Side-chain substitutions in a nanobody against a HEAT repeat protein

The nanobody covered a mostly helical surface of its target, a phosphatase PP2A regulatory subunit A/splicing factor 3B subunit 1-like HEAT repeat domain-containing protein. The site combined nonpolar side chains with glutamates, lysines and a short loop.

Target sequence: MVANQLYELCEAVGPEPTRAELVPAYVRLLRDNEAEVRIAAAGKVTKFCRILSPDLAIQHTLPCVKELSSDSSQHVRSALASVIMGMALVLGKEATIEQLLPIFLSLLKDEFPDVRLNIISKLDQVN

Starting nanobody: EVQLVESGGGLVQPGGSLRLSCAASGFPAIFSVESWVRQAPGKGLEWIGRISMEGSTEYNPSLKSLVTISRDNSKNTLYLQMNSLRAEDTATYYCAKLVAAAITKSHTVILDIYWGQGTTVTVSS

In silico complex, binder last:
């Protein structure tokens, strides 16, 4: 299976503005009243960023990611912790340093061990 | 189980018209972007246009005068009307649906692109 063809297929569906039409729907999932929906959406947020492109992801998803890092549910925060390193690869160095790093540090200081362990385990996987 | 099935392709003479259909089934009530895309023999994928949930359309500028996209929500069917067809319009035509939705019973989120199998249009004398 060719693992990274999502971008090529996304471009075939249309230009970036067409793909960005999904933003309201996905943002609603990230802000759903049910924590289980927010957990599932947070777990796929890096895939959503890849569908949008770096610039659109910075504009439309980073505000939601900041909200999720302070979500009342530790399980939402844990889901975000599991994918936030992958977002750095999508968003690029500048956005990572300025906007993702503070969120990453917040998750490292989370009051719940599951959140902290998820972040720490991803550090072990980084060269 | 979600499906997209295109139909209506076939042989048509230059200058002719054809309407393609894309029947969708198995999708929950969801937000999506629906597009028509084509692939001429030996070429890459070419975006034709898209229709929003509200019914607004946008088209590839090079094809805008030749195509019209519409949708019948009661039949869950997307249409592509093509007019003044030329030999270079010979291609396999696909519908595509980019979907973001929650499945509440399983507490899962769908975020995917679905493609039909395509329908072939040949424009030839």
């Amino acid at each position: 299976m060719v693992a990274n063809q999502l971008y090529e297929l996304c471009e075939a569906v249309g230009p970036e503005p067409t793909r960005a039409e999904l933003v309201p729907a996905y943002v609603r999932l990230l802000r759903d009243n049910e924590a289980e929906v927010r957990i599932a959406a947070a777990g796929k947020v890096t895939k959503f960023c890849r569908i949008l492109s770096p610039d659109l992801a910075i504009q439309h998803t980073l505000p939601c990611v900041k909200e999720l890092s302070s979500d009342s549910s530790q399980h939402v925060r844990s889901a975000l912790a599991s994918v936030i390193m992958g977002m750095a690869l999508v968003l690029g160095k500048e956005a990572t340093i300025e906007q993702l790093l503070p969120i990453f540090l917040s998750l490292l200081k989370d009051e719940f061990p599951d959140v902290r362990l998820n972040i720490i385990s991803k550090l072990d996987q980084v060269n | 189980e979600v499906q997209l099935v295109e139909s209506g392709g076939g042989l048509v003479q230059p200058g002719g018209s054809l309407r393609l259909s894309c029947a969708a089934s198995g999708f929950p009530a969801i937000f999506s972007v629906e597009s028509w895309v084509r692939q001429a023999p030996g070429k890459g994928l070419e975006w034709i246009g898209r229709i929003s949930m509200e019914g607004s359309t946008e088209y590839n500028p090079s094809l805008k005068s030749l195509v019209t996209i519409s949708r019948d929500n009661s039949k869950n069917t997307l249409y592509l009307q093509m007019n003044s067809l030329r030999a270079e319009d010979t291609a396999t035509y696909y519908c595509a649906k980019l979907v973001a939705a929650a499945i509440t019973k399983s507490h899962t989120v769908i975020l995917d692109i679905y493609w039909g199998q395509g329908t072939t249009v040949t424009v030839s004398s």

All structures and outcomes here came from computation, not from binding experiments. Numbering is sequential along each chain and follows no antibody scheme.

At the start, the binder's CDR3 lay against target residues including Tyr26, Leu29 and Phe48. CDR1 reached target Val13 and Ala25, CDR2 met Thr18 and Glu21, and the framework touched the region around Ala12. Each candidate was made from the incumbent, the best design up to that point, and compared with it.

The first candidate, R50I in CDR2, reduced predicted binding. Arg50 had rested against target Thr18 and formed a salt bridge with Glu21. A branched, nonpolar isoleucine may have suited these polar neighbours poorly, but the complex could not be modelled reliably, so the cause remained uncertain.

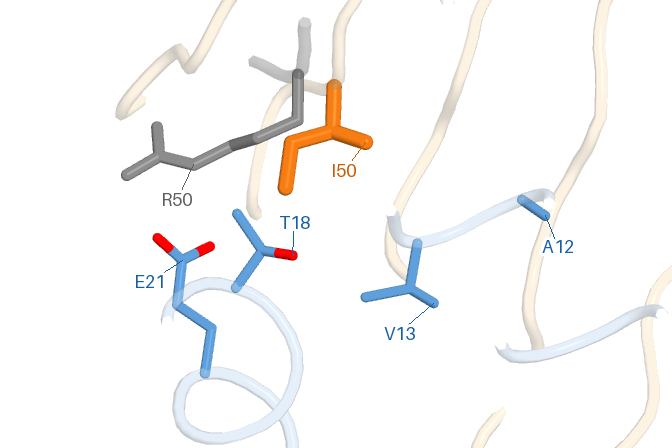
R50I near target Val13, Thr18 and Glu21, with the old side chain gray, the new one orange and target residues blue. These views use one predicted model apiece and draw its polar contacts as dashes; a bond that most other predictions lack is treated as absent in the text.

S52N, also in CDR2, was favored by the calculation and became the incumbent. Ser52 had only grazed target Glu21, whereas asparagine settled against it. The longer side chain probably supplied extra reach while staying polar enough to sit beside a carboxylate.

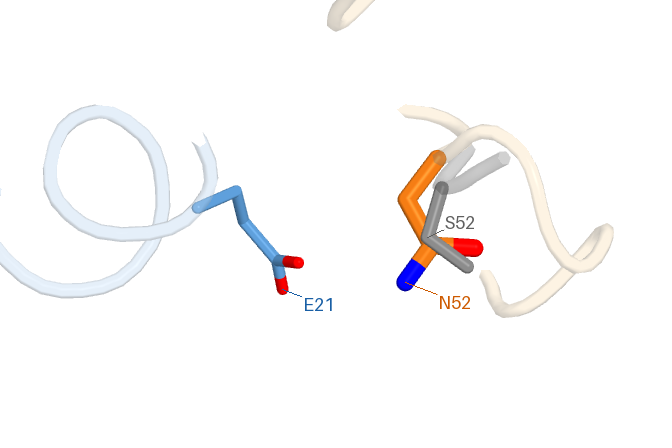
S52N beside target Glu21.

With H107R in CDR3, predicted binding was essentially unchanged, and histidine stayed. His107 had both touched target Glu36 and hydrogen-bonded to it. Arginine kept the contact without the hydrogen bond and formed no salt bridge, a reminder that neighbouring opposite charges do not always pair.

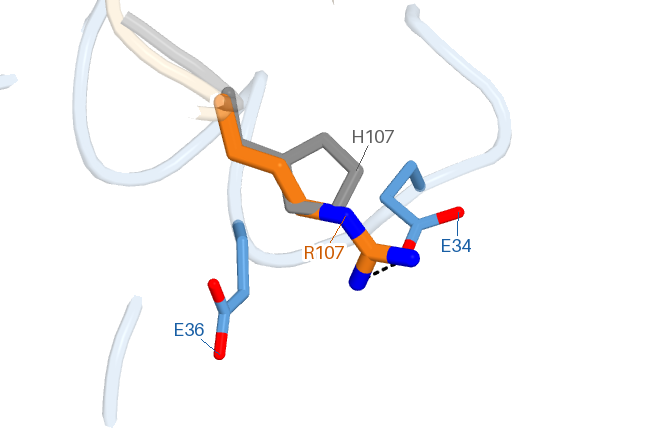
H107R with target Glu34 and Glu36.

The CDR3 substitution V109L underperformed badly in silico. Val109 had nestled among target Leu29, Ala40 and Ala41, with a backbone hydrogen bond to Lys44. The leucine variant yielded no dependable binding geometry. Since both side chains are nonpolar, the likely problem was fitting a longer, differently branched one into a tight space.

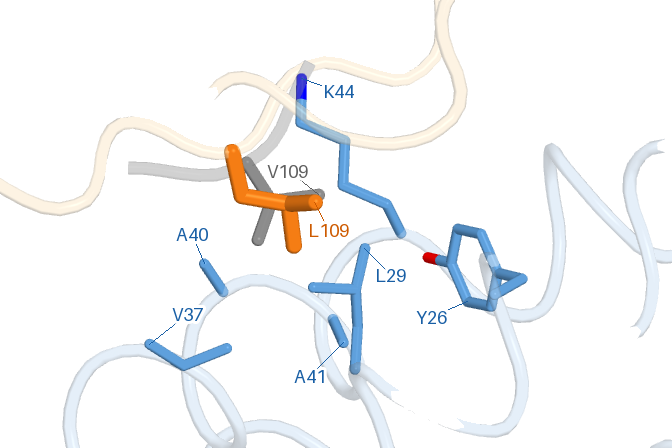
V109L among target Leu29, Ala40, Ala41 and Lys44.

A100L, in the same loop, improved predicted binding and was carried forward. Alanine had reached only target Tyr26, while leucine also met Leu22, Ala25 and Leu29, apparently filling room over a hydrophobic patch. Nearby contacts rearranged too. Binder Ile30 gained target Leu29, and binder Phe31 gained Glu21 and Leu22, while binder Val33, Leu98 and Leu111 lost touch with target Glu21, Leu22 and Lys44, respectively.

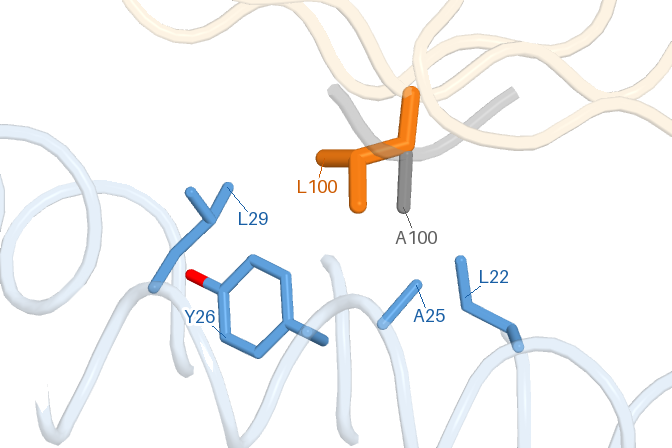
A100L with target Leu22, Ala25, Tyr26 and Leu29.

S106D in CDR3 was expected to hurt binding and was dropped. Neither serine nor aspartate made a persistent contact with the target, so the contacts did not explain the result. An effect of the added negative charge, or a change in the loop's preferred shape, was possible.

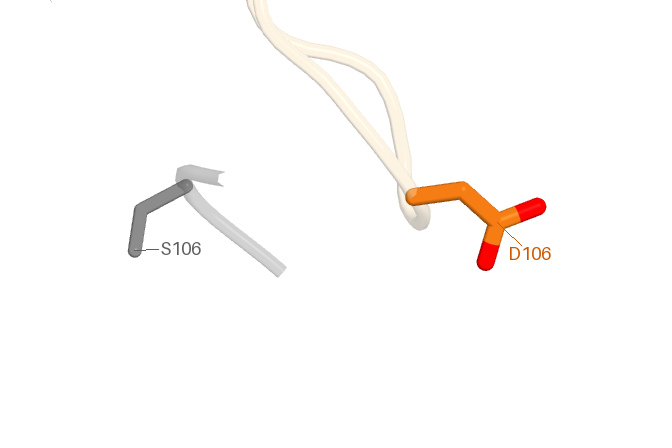
S106D, with the old binder laid onto the new pose and no target residue close enough to draw.

For L98V in CDR3, predicted binding was reduced. Leu98 had spanned target Val13 and Ile51, but valine touched only Val13. Leucine's extra length seemed to be needed to connect these nonpolar residues, which lie far apart in the target's sequence.

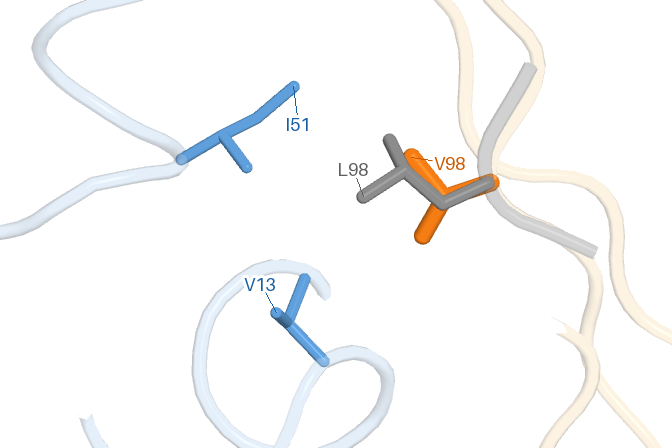
L98V with target Val13 and Ile51.

L111I in CDR3 performed about as well as the incumbent in silico, and leucine was retained. Both isomers lay against target Leu22, Tyr26, Lys47, Phe48 and Ile51, and both made a backbone hydrogen bond to Lys47. This largely hydrophobic pocket appeared to tolerate different branching at the same volume.

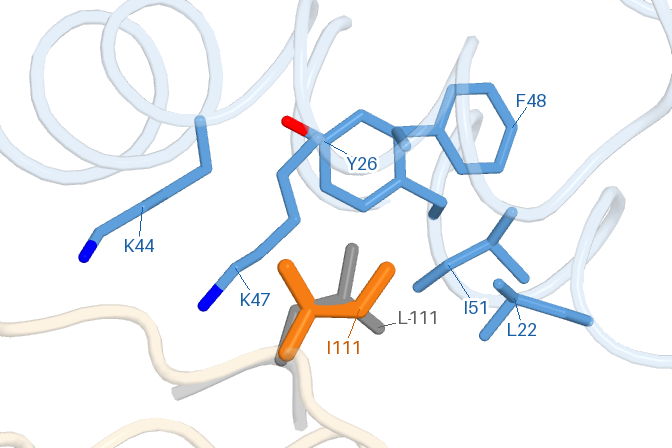
L111I among target Leu22, Tyr26, Lys47, Phe48 and Ile51.

Back in CDR2, N52I was disfavored by the calculation. In this incumbent Asn52 made only glancing contact with target Glu21, as did isoleucine, so the direct contacts explained little. Binder Phe31 did lose its contact with target Ala25. That indirect change, or a nonpolar group beside a carboxylate, may have been responsible.

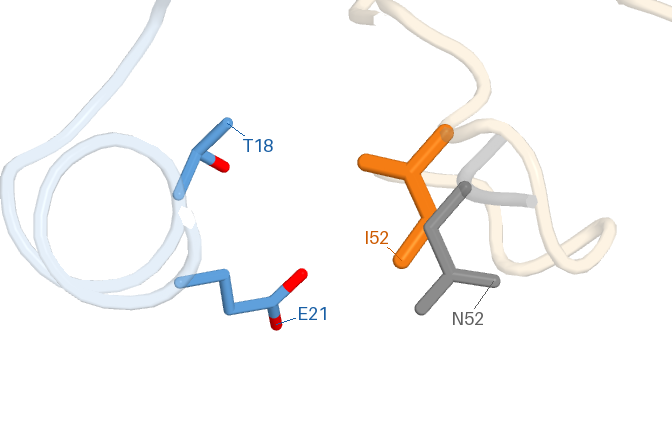
N52I near target Thr18 and Glu21.

The candidate carrying F31Y in CDR1 underperformed in silico. Phe31 had lain across target Glu21, Leu22 and Ala25. Tyrosine kept the first two and added a hydrogen bond to Glu21, but no longer touched Ala25. The new bond presumably failed to repay the lost nonpolar contact and the cost of taking a hydroxyl out of water.

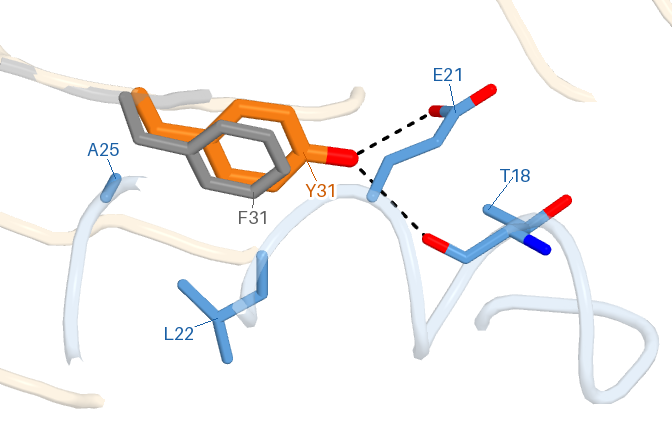
F31Y with target Thr18, Glu21, Leu22 and Ala25.

V109W in CDR3 sharply reduced predicted binding. Valine had been touching target Leu29, Ala40 and Lys44, whereas tryptophan found no lasting contact and the binder shifted. Binder Ala101, Ile103 and Ile110 picked up target Leu29, Val37 and Tyr26, respectively, but binder Ile30 lost Leu29 and binder Phe31 lost Glu21 and Leu22. Together with V109L, this suggested a site with little room beyond valine.

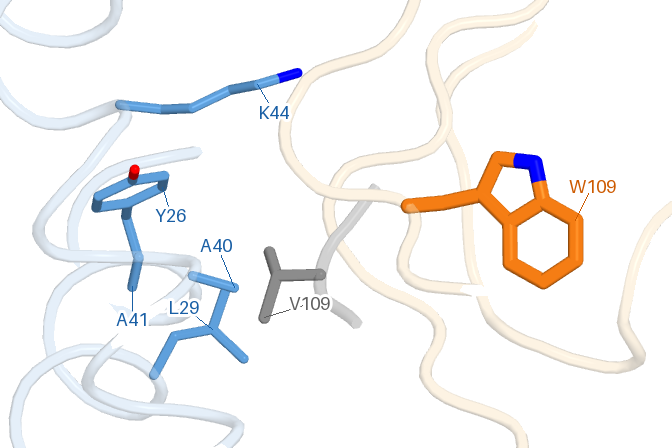
V109W with target Tyr26, Leu29, Ala40 and Lys44.

F31K in CDR1 was strongly disfavored by the calculation. It removed the ring that had covered target Glu21, Leu22 and Ala25, and the binder could no longer be placed with confidence. Although lysine could in principle pair with the glutamate, both substitutions at this position pointed to a preference for a nonpolar side chain.

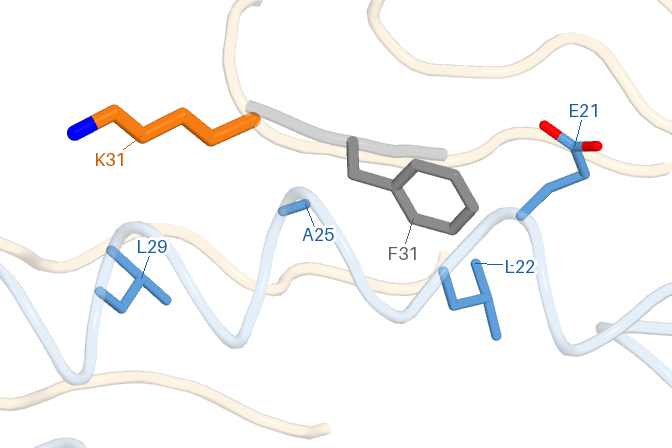
F31K near target Glu21, Leu22, Ala25 and Leu29.

With L111F in CDR3, predicted binding fell. Phenylalanine preserved leucine's contacts with target Tyr26, Lys47, Phe48 and Ile51, but exchanged Leu22 for Leu9, and the backbone hydrogen bond moved from target Lys47 to Lys44. The larger ring seemed to fit only by changing how this part of the loop sat.

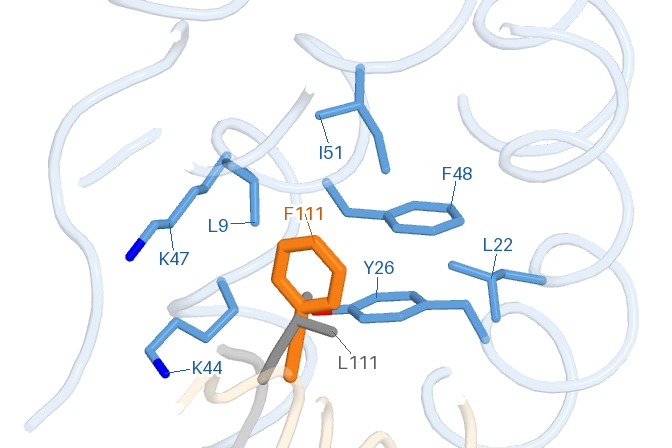
L111F among target Leu9, Leu22, Tyr26, Lys44, Lys47, Phe48 and Ile51.

R50S in CDR2 left predicted binding about the same, so arginine remained. The contact with target Thr18 and the salt bridge to Glu21 disappeared, but serine hydrogen-bonded to the backbone of target Val13, and binder Asn52 gained a hydrogen bond to Glu21. These polar contacts may have compensated. The salt bridge therefore looked replaceable, although R50I had been tested in an earlier background and was not strictly comparable.

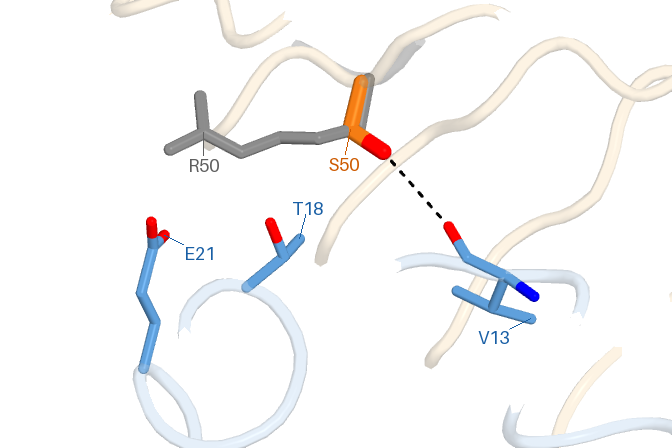
R50S with target Val13, Thr18 and Glu21.

S35Y in CDR1 was expected to hurt binding. Ser35 had hydrogen-bonded to the backbone of target Val13, while tyrosine bonded to Thr18 and the binder moved. Binder Asn52 gained a hydrogen bond to target Glu21, but binder Trp47 lost Gly14 and Pro15, and binder Phe31 lost Ala25. The bulky ring probably disturbed the framework's fit against the target's loop.

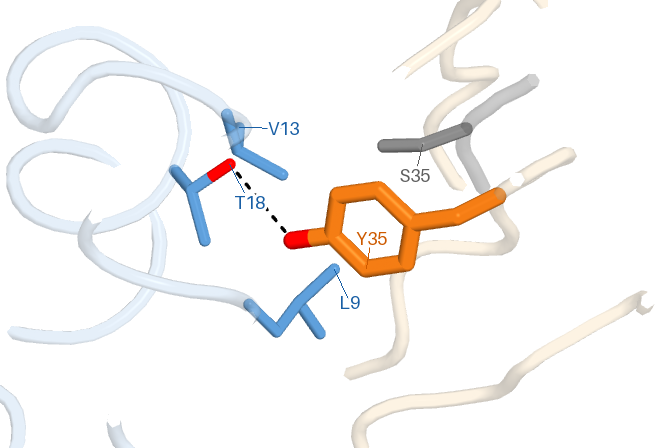
S35Y near target Leu9, Val13 and Thr18.

A102L in CDR3 outperformed the incumbent in silico and replaced it. Ala102 had made no consistent contact, whereas leucine reached target Val37. As at position 100, a longer aliphatic side chain appeared to cover nonpolar surface that alanine had left unused.

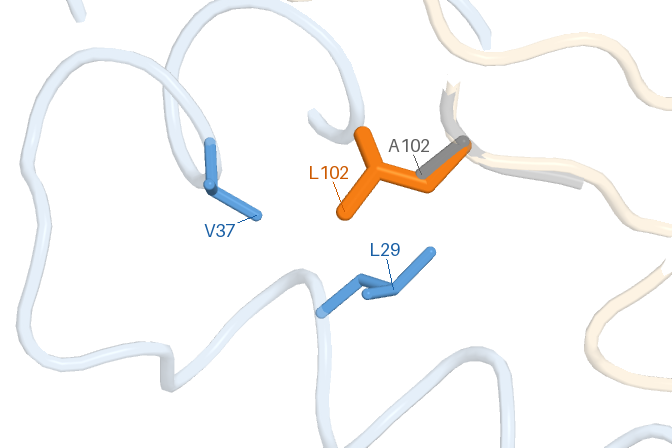
A102L with target Leu29 and Val37.

L111Y in CDR3 greatly reduced predicted binding and was not kept. Leucine had occupied the pocket lined by target Leu22, Tyr26, Lys47, Phe48 and Ile51, and no trustworthy arrangement emerged for tyrosine. Given the isoleucine and phenylalanine results, the likely explanation was excess bulk compounded by a hydroxyl in nonpolar surroundings.

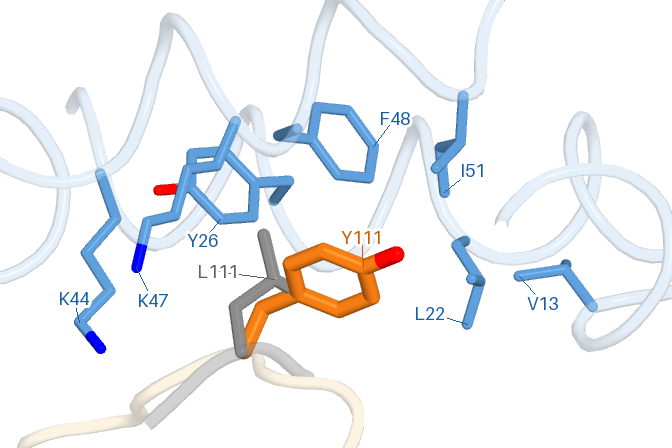
L111Y among target Leu22, Tyr26, Lys47, Phe48 and Ile51.

The best design in the series combined S52N, A100L and A102L. Its predicted binding was far better than that of the start, and its interface was modelled with confidence.

Final nanobody: EVQLVESGGGLVQPGGSLRLSCAASGFPAIFSVESWVRQAPGKGLEWIGRINMEGSTEYNPSLKSLVTISRDNSKNTLYLQMNSLRAEDTATYYCAKLVLALITKSHTVILDIYWGQGTTVTVSS

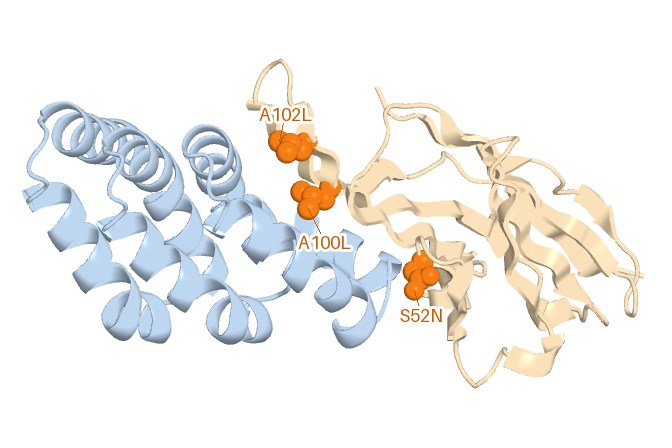
The whole final complex, with the target pale blue, the binder pale orange and side chains that differ from the start as orange spheres.

For this target, the predictions favored a hydrophobic CDR3 with each side chain sized to its site. Leucine was preferred to alanine at binder position 100, over target Leu22, Ala25, Tyr26 and Leu29, and at 102, beside target Val37. Position 98 did better with leucine's reach to target Ile51, position 109 with a compact valine, and position 111 with leucine or isoleucine. In CDR1, phenylalanine at 31 was the best of the residues tried against target Leu22 and Ala25.

Around target Val13, Thr18 and Glu21, the calculation favored polar binder residues: a small serine at 35, arginine or serine at 50, and asparagine at 52. Histidine and arginine served about equally at 107, facing target Glu36. The binder's framework residues Val37, Leu45, Trp47 and Trp115, with Ile113 of CDR3, covered much of the target stretch from Leu9 to Pro15, and binder Asp112 paired with target Lys47, though none of these was varied.

The changes to avoid, according to the predictions, were extra bulk at binder positions 35 and 109, aromatic rings at 111, a shorter side chain at 98, a hydroxyl or positive charge at 31, isoleucine at 50 or 52, and aspartate at 106. Larger hydrophobic side chains were expected to help only where there seemed to be both spare room and nonpolar target surface within reach.